Client: Which surface does this minibinder cover, and on what protein?

The target sequence is MRKICVLGVMTTLLLGSGCANYSNTSKGAAYGTAGGAAAGAILGQIIGGNTKSTLIGTAAGAIIGGVAGTGIGNMMDRQENEMRQALAASQAVAVQREGDMLALTFKSDFTFDVDSDAIRTGLYNELNRISQILINYPQTTIRVEGHTDSTGSASYNQALSERRALSVKNALVQRGVDASRISAVGFGKSSPIADNNSEYGRQQNRRVEVRINPVQ

The starting binder is GLSEDDLEQLGFLVEILKNDPALAAEMIARFEKMIKVAAKSSPERREHYEERYREFLRRLREALQ

The predicted pose of the binder on its target:
Amino acid sequence: MRKICVLGVMTTLLLGSGCANYSNTSKGAAYGTAGGAAAGAILGQIIGGNTKSTLIGTAAGAIIGGVAGTGIGNMMDRQENEMRQALAASQAVAVQREGDMLALTFKSDFTFDVDSDAIRTGLYNELNRISQILINYPQTTIRVEGHTDSTGSASYNQALSERRALSVKNALVQRGVDASRISAVGFGKSSPIADNNSEYGRQQNRRVEVRINPVQ
Amino acid sequence: GLSEDDLEQLGFLVEILKNDPALAAEMIARFEKMIKVAAKSSPERREHYEERYREFLRRLREALQ
């Protein structure tokens, strides 16, 4: 499946049906190497050869693909498909693909109460499923970005966005994702994706993005 | 031009980006994309948003040199 999504759409991330189908036959398909923790199960068999190493590698990496040389793009395609399946019924979390990067957008109105950085319990099932996929695909780094709409001062929004990004990071770490893979940053109101002059656009801007990049 | 609040926002962004060149490049690309979106918006939004995004980006680039 191959689509190029123009992510400059002001209205919404209407990617549910048709976007995020980047071709991952991109030039990142070089052989490989350390290209994936997924290759760890196969390499463990070839190099280490003991049953315990094989089982640990297989359990940790089996979903990532177990085929040496599949490349970064193929690993990210599998991860994207699993995220879309895990989040198919979610009203709170959208999935986007941008090249080799995978983004999960948490709509803040579904994730937090007003002025709060506490994650609502209604998101726990999504966080559980997301965390399990991130654990199964360990060859990525993760940046959690907090964003607000333009309502309120820069200083207030900066602080709120920082706390919200940290809360999502901590929720992933609490669910077993390695903290060393995750950074959290708040951008306040400086990086809108939609028009702040409409309530619909402000709703799109009130978000936390979990941006997942493959390790090279 | 940019409001006093916009300038404070710029200051926070510069502090985040000054030690992270890869993130700075990514954020500049996001602003360039938003300028293109603003240029295609309704006449009302085009006049307001495009000029504001261009000025913000100009100051951001200057601050990160």
């Amino acid at each position: 499946m191959r689509k190029i999504c123009v992510l400059g759409v002001m209205t919404t991330l209407l990617l549910g049906s048709g976007c995020a189908n980047y071709s991952n036959t991109s030039k990142g398909a070089a052989y490989g190497t350390a290209g994936g923790a997924a290759a760890g199960a196969i390499l463990g068999q070839i190099i280490g050869g003991n049953t315990k190493s094989t089982l640990i590698g297989t359990a940790a990496g089996a979903i990532i693909g177990g085929v040496a040389g599949t490349g970064i793009g193929n690993m990210m395609d599998r991860q994207e498909n699993e995220m879309r399946q895990a989040l198919a019924a979610s009203q709170a979390v959208a999935v986007q693909r941008e090249g080799d990067m995978l983004a999960l957008t948490f709509k803040s109105d579904f994730t937090f109460d007003v002025d709060s950085d506490a994650i609502r319990t209604g998101l726990y099932n999504e966080l559980n499923r997301i965390s399990q996929i991130l654990i199964n695909y360990p060859q990525t780094t993760i940046r959690v970005e907090g964003h607000t709409d333009s309502t309120g001062s820069a200083s207030y929004n900066q602080a709120l966005s920082e706390r919200r990004a940290l809360s999502v990071k901590n929720a992933l770490v609490q669910r077993g994702v390695d903290a060393s893979r995750i950074s959290a940053v708040g951008f306040g109101k400086s990086s809108p994706i939609a028009d702040n002059n409409s309530e619909y656009g402000r709703q799109q801007n009130r978000r936390v993005e979990v941006r997942i990049n493959p390790v090279q | 031009g940019l409001s006093e609040d916009d300038l404070e926002q710029l200051g926070f962004l510069v502090e985040i980006l000054k030690n992270d060149p890869a993130l700075a490049a990514e954020m500049i690309a996001r602003f360039e994309k938003m300028i293109k979106v603003a240029a295609k918006s309704s006449p009302e939004r085009r006049e307001h948003y495009e000029e504001r995004y261009r000025e913000f980006l100009r100051r951001l680039r200057e601050a990160l040199q």

Consultant: The target is a bacterial OmpA-like domain-containing protein. The three-helix binder lies across its strands, a helix and nearby loops, covering hydrophobic target residues V185, F187 and P192 and charged ones such as R143, E145, K189 and D195. All structures and binding effects here are computed and still need experimental confirmation.

Client: What does the binder swap M34L do?

Consultant: Predicted binding is far weaker than for the reference, meaning the best design so far, currently the start. M34, in helix 2, rests against target P192, whereas the leucine candidate has no reliable bound pose. A branched side chain may fit this loop less well than flexible methionine.

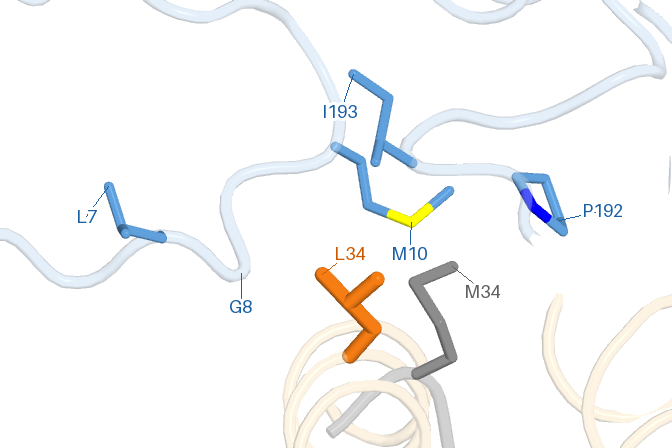
M34L is shown near target P192 and I193, with the old side chain gray, the new one orange and target residues blue. Throughout, dashed lines are the polar contacts of just the one model drawn; the text counts only contacts that most of the models share.

Client: And M27I, in the same helix?

Consultant: It weakens predicted binding. Both side chains touch target F187, but the binder shifts. Its L13 and M34 gain contacts with target S190 and A194, while its Y49 loses a hydrogen bond to target D195. Branching near the backbone may change how the helix settles.

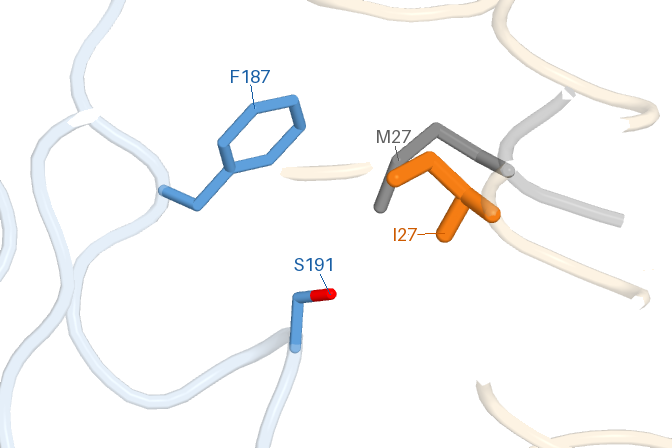
M27I is shown with target F187 and S191.

Client: What about R54E?

Consultant: Predicted binding is much weaker. R54, in helix 3, has no lasting target contact, yet reversing its charge leaves the binder's placement uncertain. The contacts don't explain this.

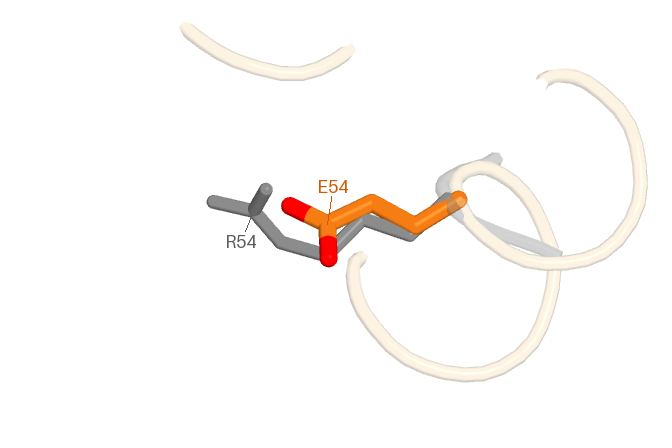
R54E is shown with no target residue close enough to draw.

Client: How does R45K fare?

Consultant: Predicted binding is essentially unchanged, so the reference stays. Although the pose moves, lysine keeps this helix 3 position's salt bridge to target D195, suggesting that either positive side chain serves.

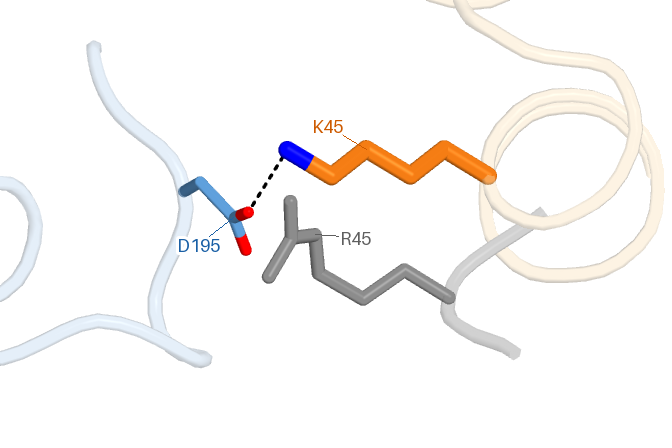
R45K is shown beside target D195.

Client: What happens with R30Y?

Consultant: This candidate is predicted to bind far more weakly. R30, in helix 2, forms a salt bridge with target E145, despite lying near the target's positive R143 and R211. Tyrosine removes the charge, and no dependable pose emerges.

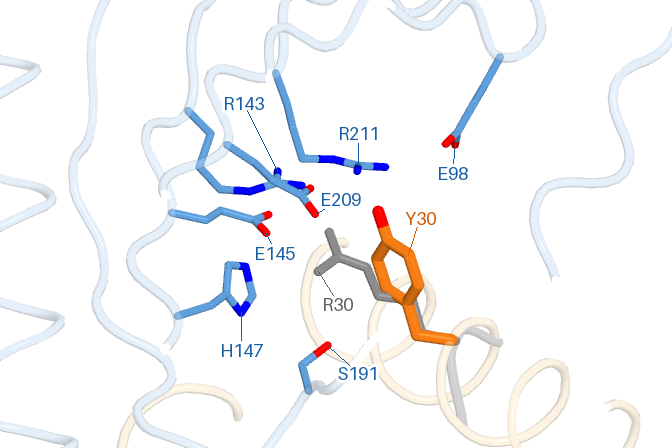
R30Y is shown among target residues including R143, E145 and R211.

Client: And R30I?

Consultant: Again, predicted binding is far weaker, with no settled pose. Since aromatic and aliphatic replacements both suffer, pairing with target E145 probably outweighs repulsion from the neighbouring arginines.

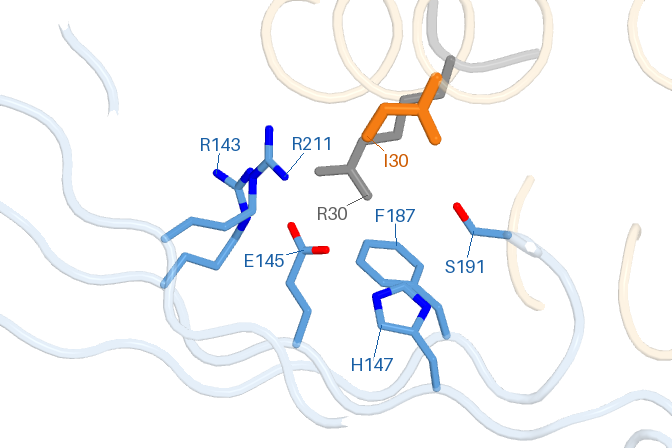
R30I is shown near target R143, E145, F187 and R211.

Client: What does L23F do?

Consultant: It sharply weakens predicted binding. L23, in helix 2, nestles against target R143 and F187, but the phenylalanine candidate cannot be placed reliably. The rigid ring may be too bulky there.

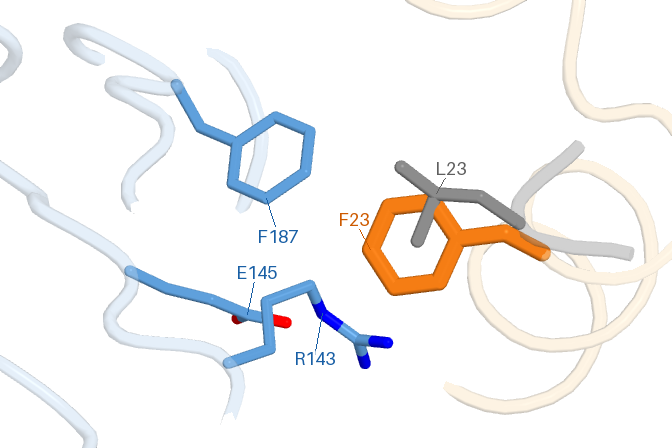
L23F is shown with target R143, E145 and F187.

Client: How about F31E?

Consultant: Predicted binding is stronger, and this candidate becomes the reference. Both residues at this helix 2 position only graze target S190. The pose shifts and binder Y49 loses its hydrogen bond to target D195, so the contacts offer no clear reason for the gain.

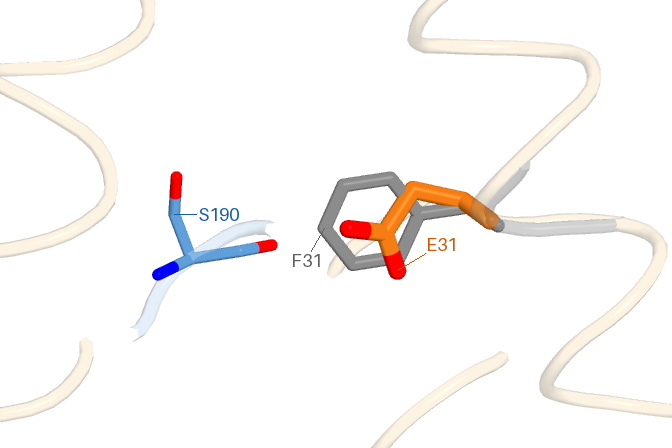
F31E is shown beside target S190.

Client: What does M34L do with F31E in place?

Consultant: Predicted binding is weaker than for the new reference. Methionine here touches target P192 and I193, while leucine keeps only P192. Methionine's longer reach may be why it is preferred in both backgrounds.

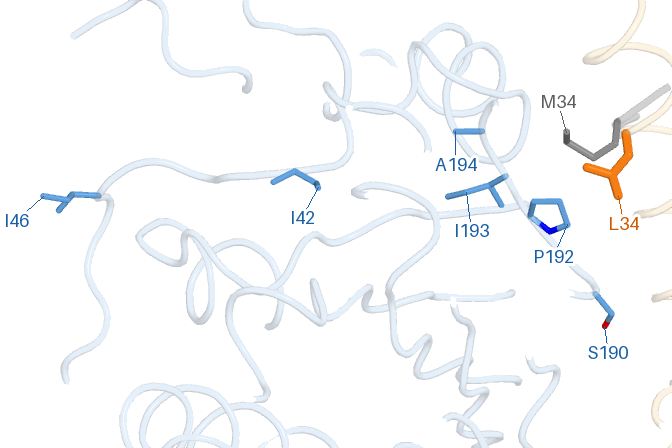
M34L is shown with target residues including P192, I193 and A194.

Client: And F12V, in helix 1?

Consultant: Much weaker binding is predicted. The F12 ring lies along A154, S155 and Q158 on a target helix, whereas valine yields no trustworthy pose. It is probably too small to cover that surface.

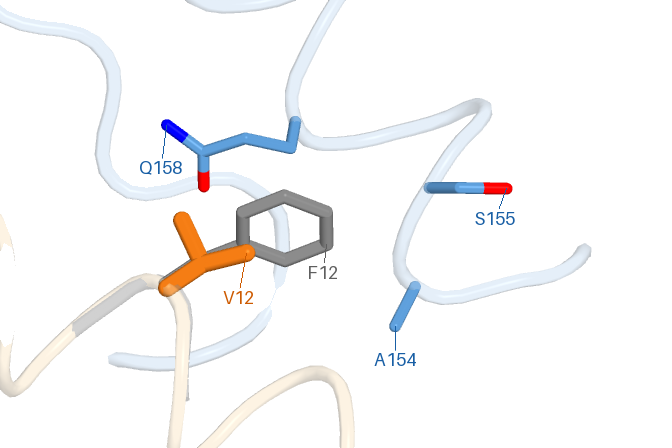
F12V is shown with target A154, S155 and Q158.

Client: What comes of Q9A?

Consultant: Predicted binding becomes far weaker. Q9, in helix 1, leans on target K189 and S190. Alanine lacks its length and polar amide, which plausibly explains why no clear bound arrangement remains.

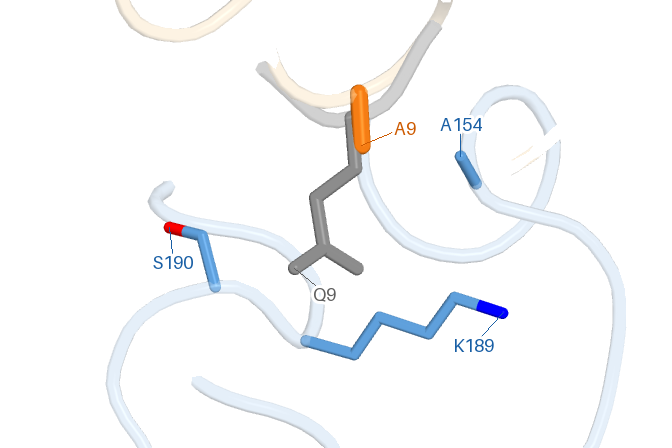
Q9A is shown with target A154, K189 and S190.

Client: What about V37I?

Consultant: Predicted binding stays about level, and the swap is not kept. Valine, in helix 2, makes no consistent target contact, and isoleucine merely brushes target I193, apparently too lightly to matter.

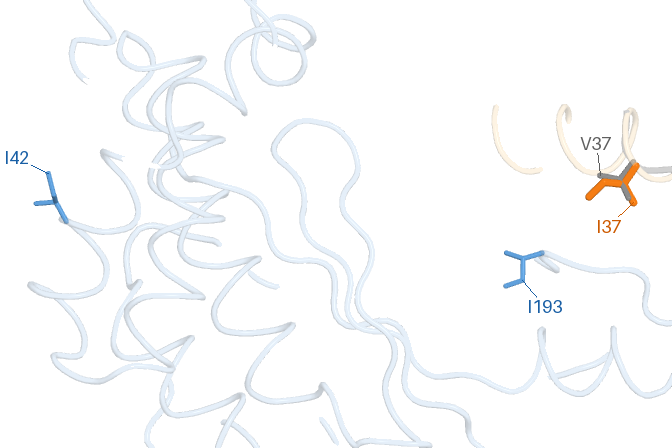
V37I is shown with target I42 and I193.

Client: How does L13F compare?

Consultant: It gives weaker predicted binding. Leucine, in helix 1, touches target F187. Phenylalanine keeps that contact and adds target S190, while binder Y53 reaches target P192. These additions don't explain the loss, and they show that more contact need not mean a better fit.

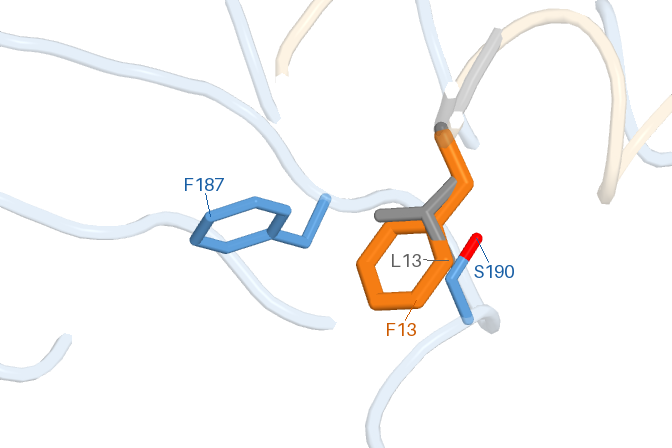
L13F is shown with target F187 and S190.

Client: And Q9H?

Consultant: Predicted binding is far weaker. Histidine stays against target K189 but trades target S190 for A154, and binder D5 loses contact with target S153. Together with the alanine result, this suggests that glutamine's flexible, polar side chain particularly suits this loop.

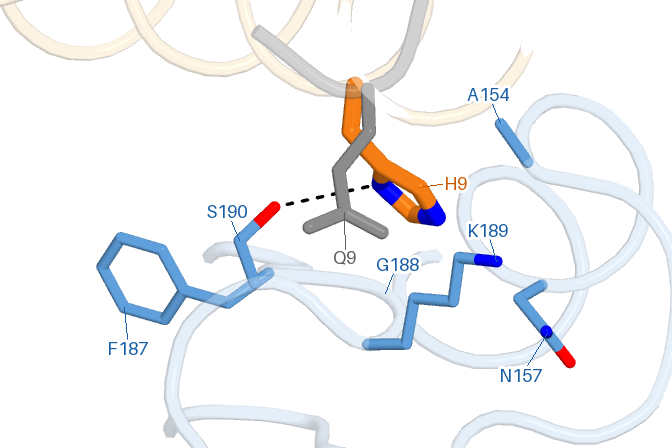
Q9H is shown near target A154, K189 and S190.

Client: What happens with R61E?

Consultant: Predicted binding strengthens, making F31E+R61E the reference. Arginine, in helix 3, has no steady partner on the target, but glutamate lies against target I42 in a shifted pose. Binder I28 gains contact with target L43, binder M34 reaches target A194, and binder S41 hydrogen bonds to target D195. In exchange, binder D5 leaves target S153, and binder Y49 loses its packing and hydrogen bond with target N197. Isoleucine cannot pair with a charge, so the benefit may come from the overall repositioning.

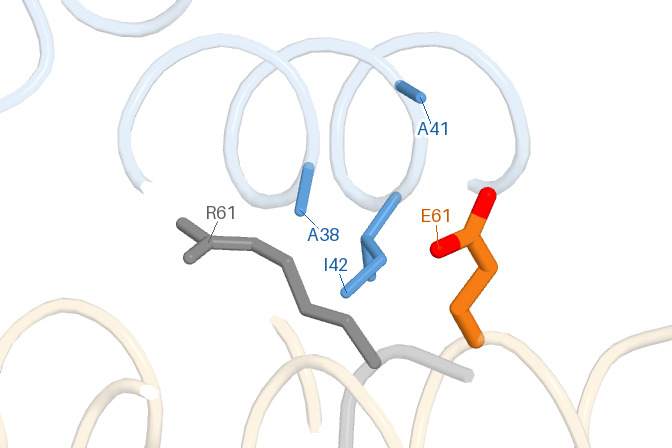
R61E is shown with target A38, A41 and I42.

Client: What does L57I do?

Consultant: Binding is predicted to be weaker. Leucine, in helix 3, sits against target A38, A39 and I42, whereas isoleucine only skims target R2. The binder moves, its L60 and E61 lose target I42, and its R45 no longer packs against target D195. Both side chains are hydrophobic and equal in size, so shape probably matters.

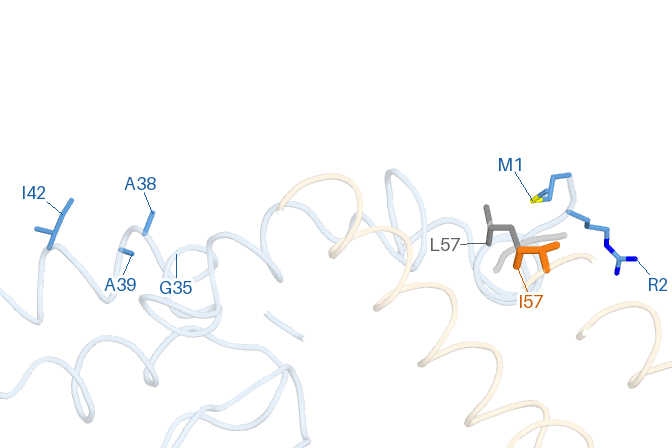
L57I is shown with target residues including R2, A38, A39 and I42.

Client: Which design is best overall?

Consultant: F31E+R61E, with far stronger predicted binding than the start and a confidently modelled interface.

Its sequence is GLSEDDLEQLGFLVEILKNDPALAAEMIAREEKMIKVAAKSSPERREHYEERYREFLRRLEEALQ

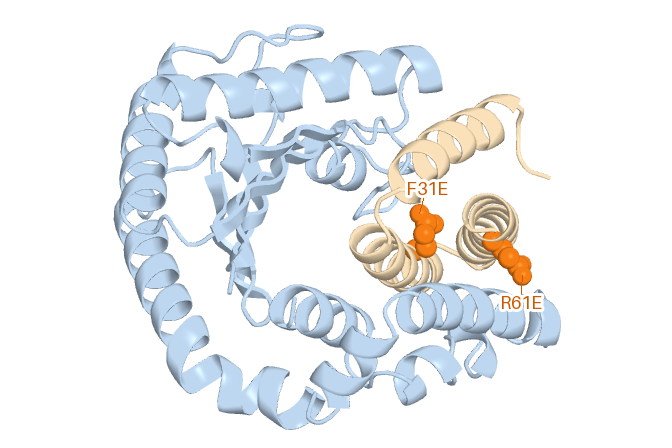
The whole final complex shows the target in pale blue, the binder in pale orange and the F31E+R61E side chains as orange spheres.

Client: So what does this target want from a binder?

Consultant: The predictions favor hydrophobic side chains of particular shapes. Binder L13, I16, L23 and M27 gather around target F187, aromatic F12 covers the target helix at A154, and flexible M34 spans target P192 to A194. Binder I28, L57, L60 and L64 meet another hydrophobic patch, running from target A38 to I46.

Around these, they favor glutamine at binder position 9, arginine at 30 facing target E145, and arginine or lysine at 45 facing target D195. Glutamates at binder positions 31 and 61 help, perhaps by adjusting the pose. Binder D5 also pairs with target K189, and binder E26 with target R143 and R211, though no swap tests them.

On the binder, the predictions argue against phenylalanine at 13 or 23, shrinking 9 or 12, histidine at 9, branched replacements for the methionines at 27 and 34, isoleucine at 57, and removing the charge at 30. Nor is negative charge favored everywhere: the arginine-to-glutamate swap that strengthens predicted binding at 61 greatly weakens it at 54.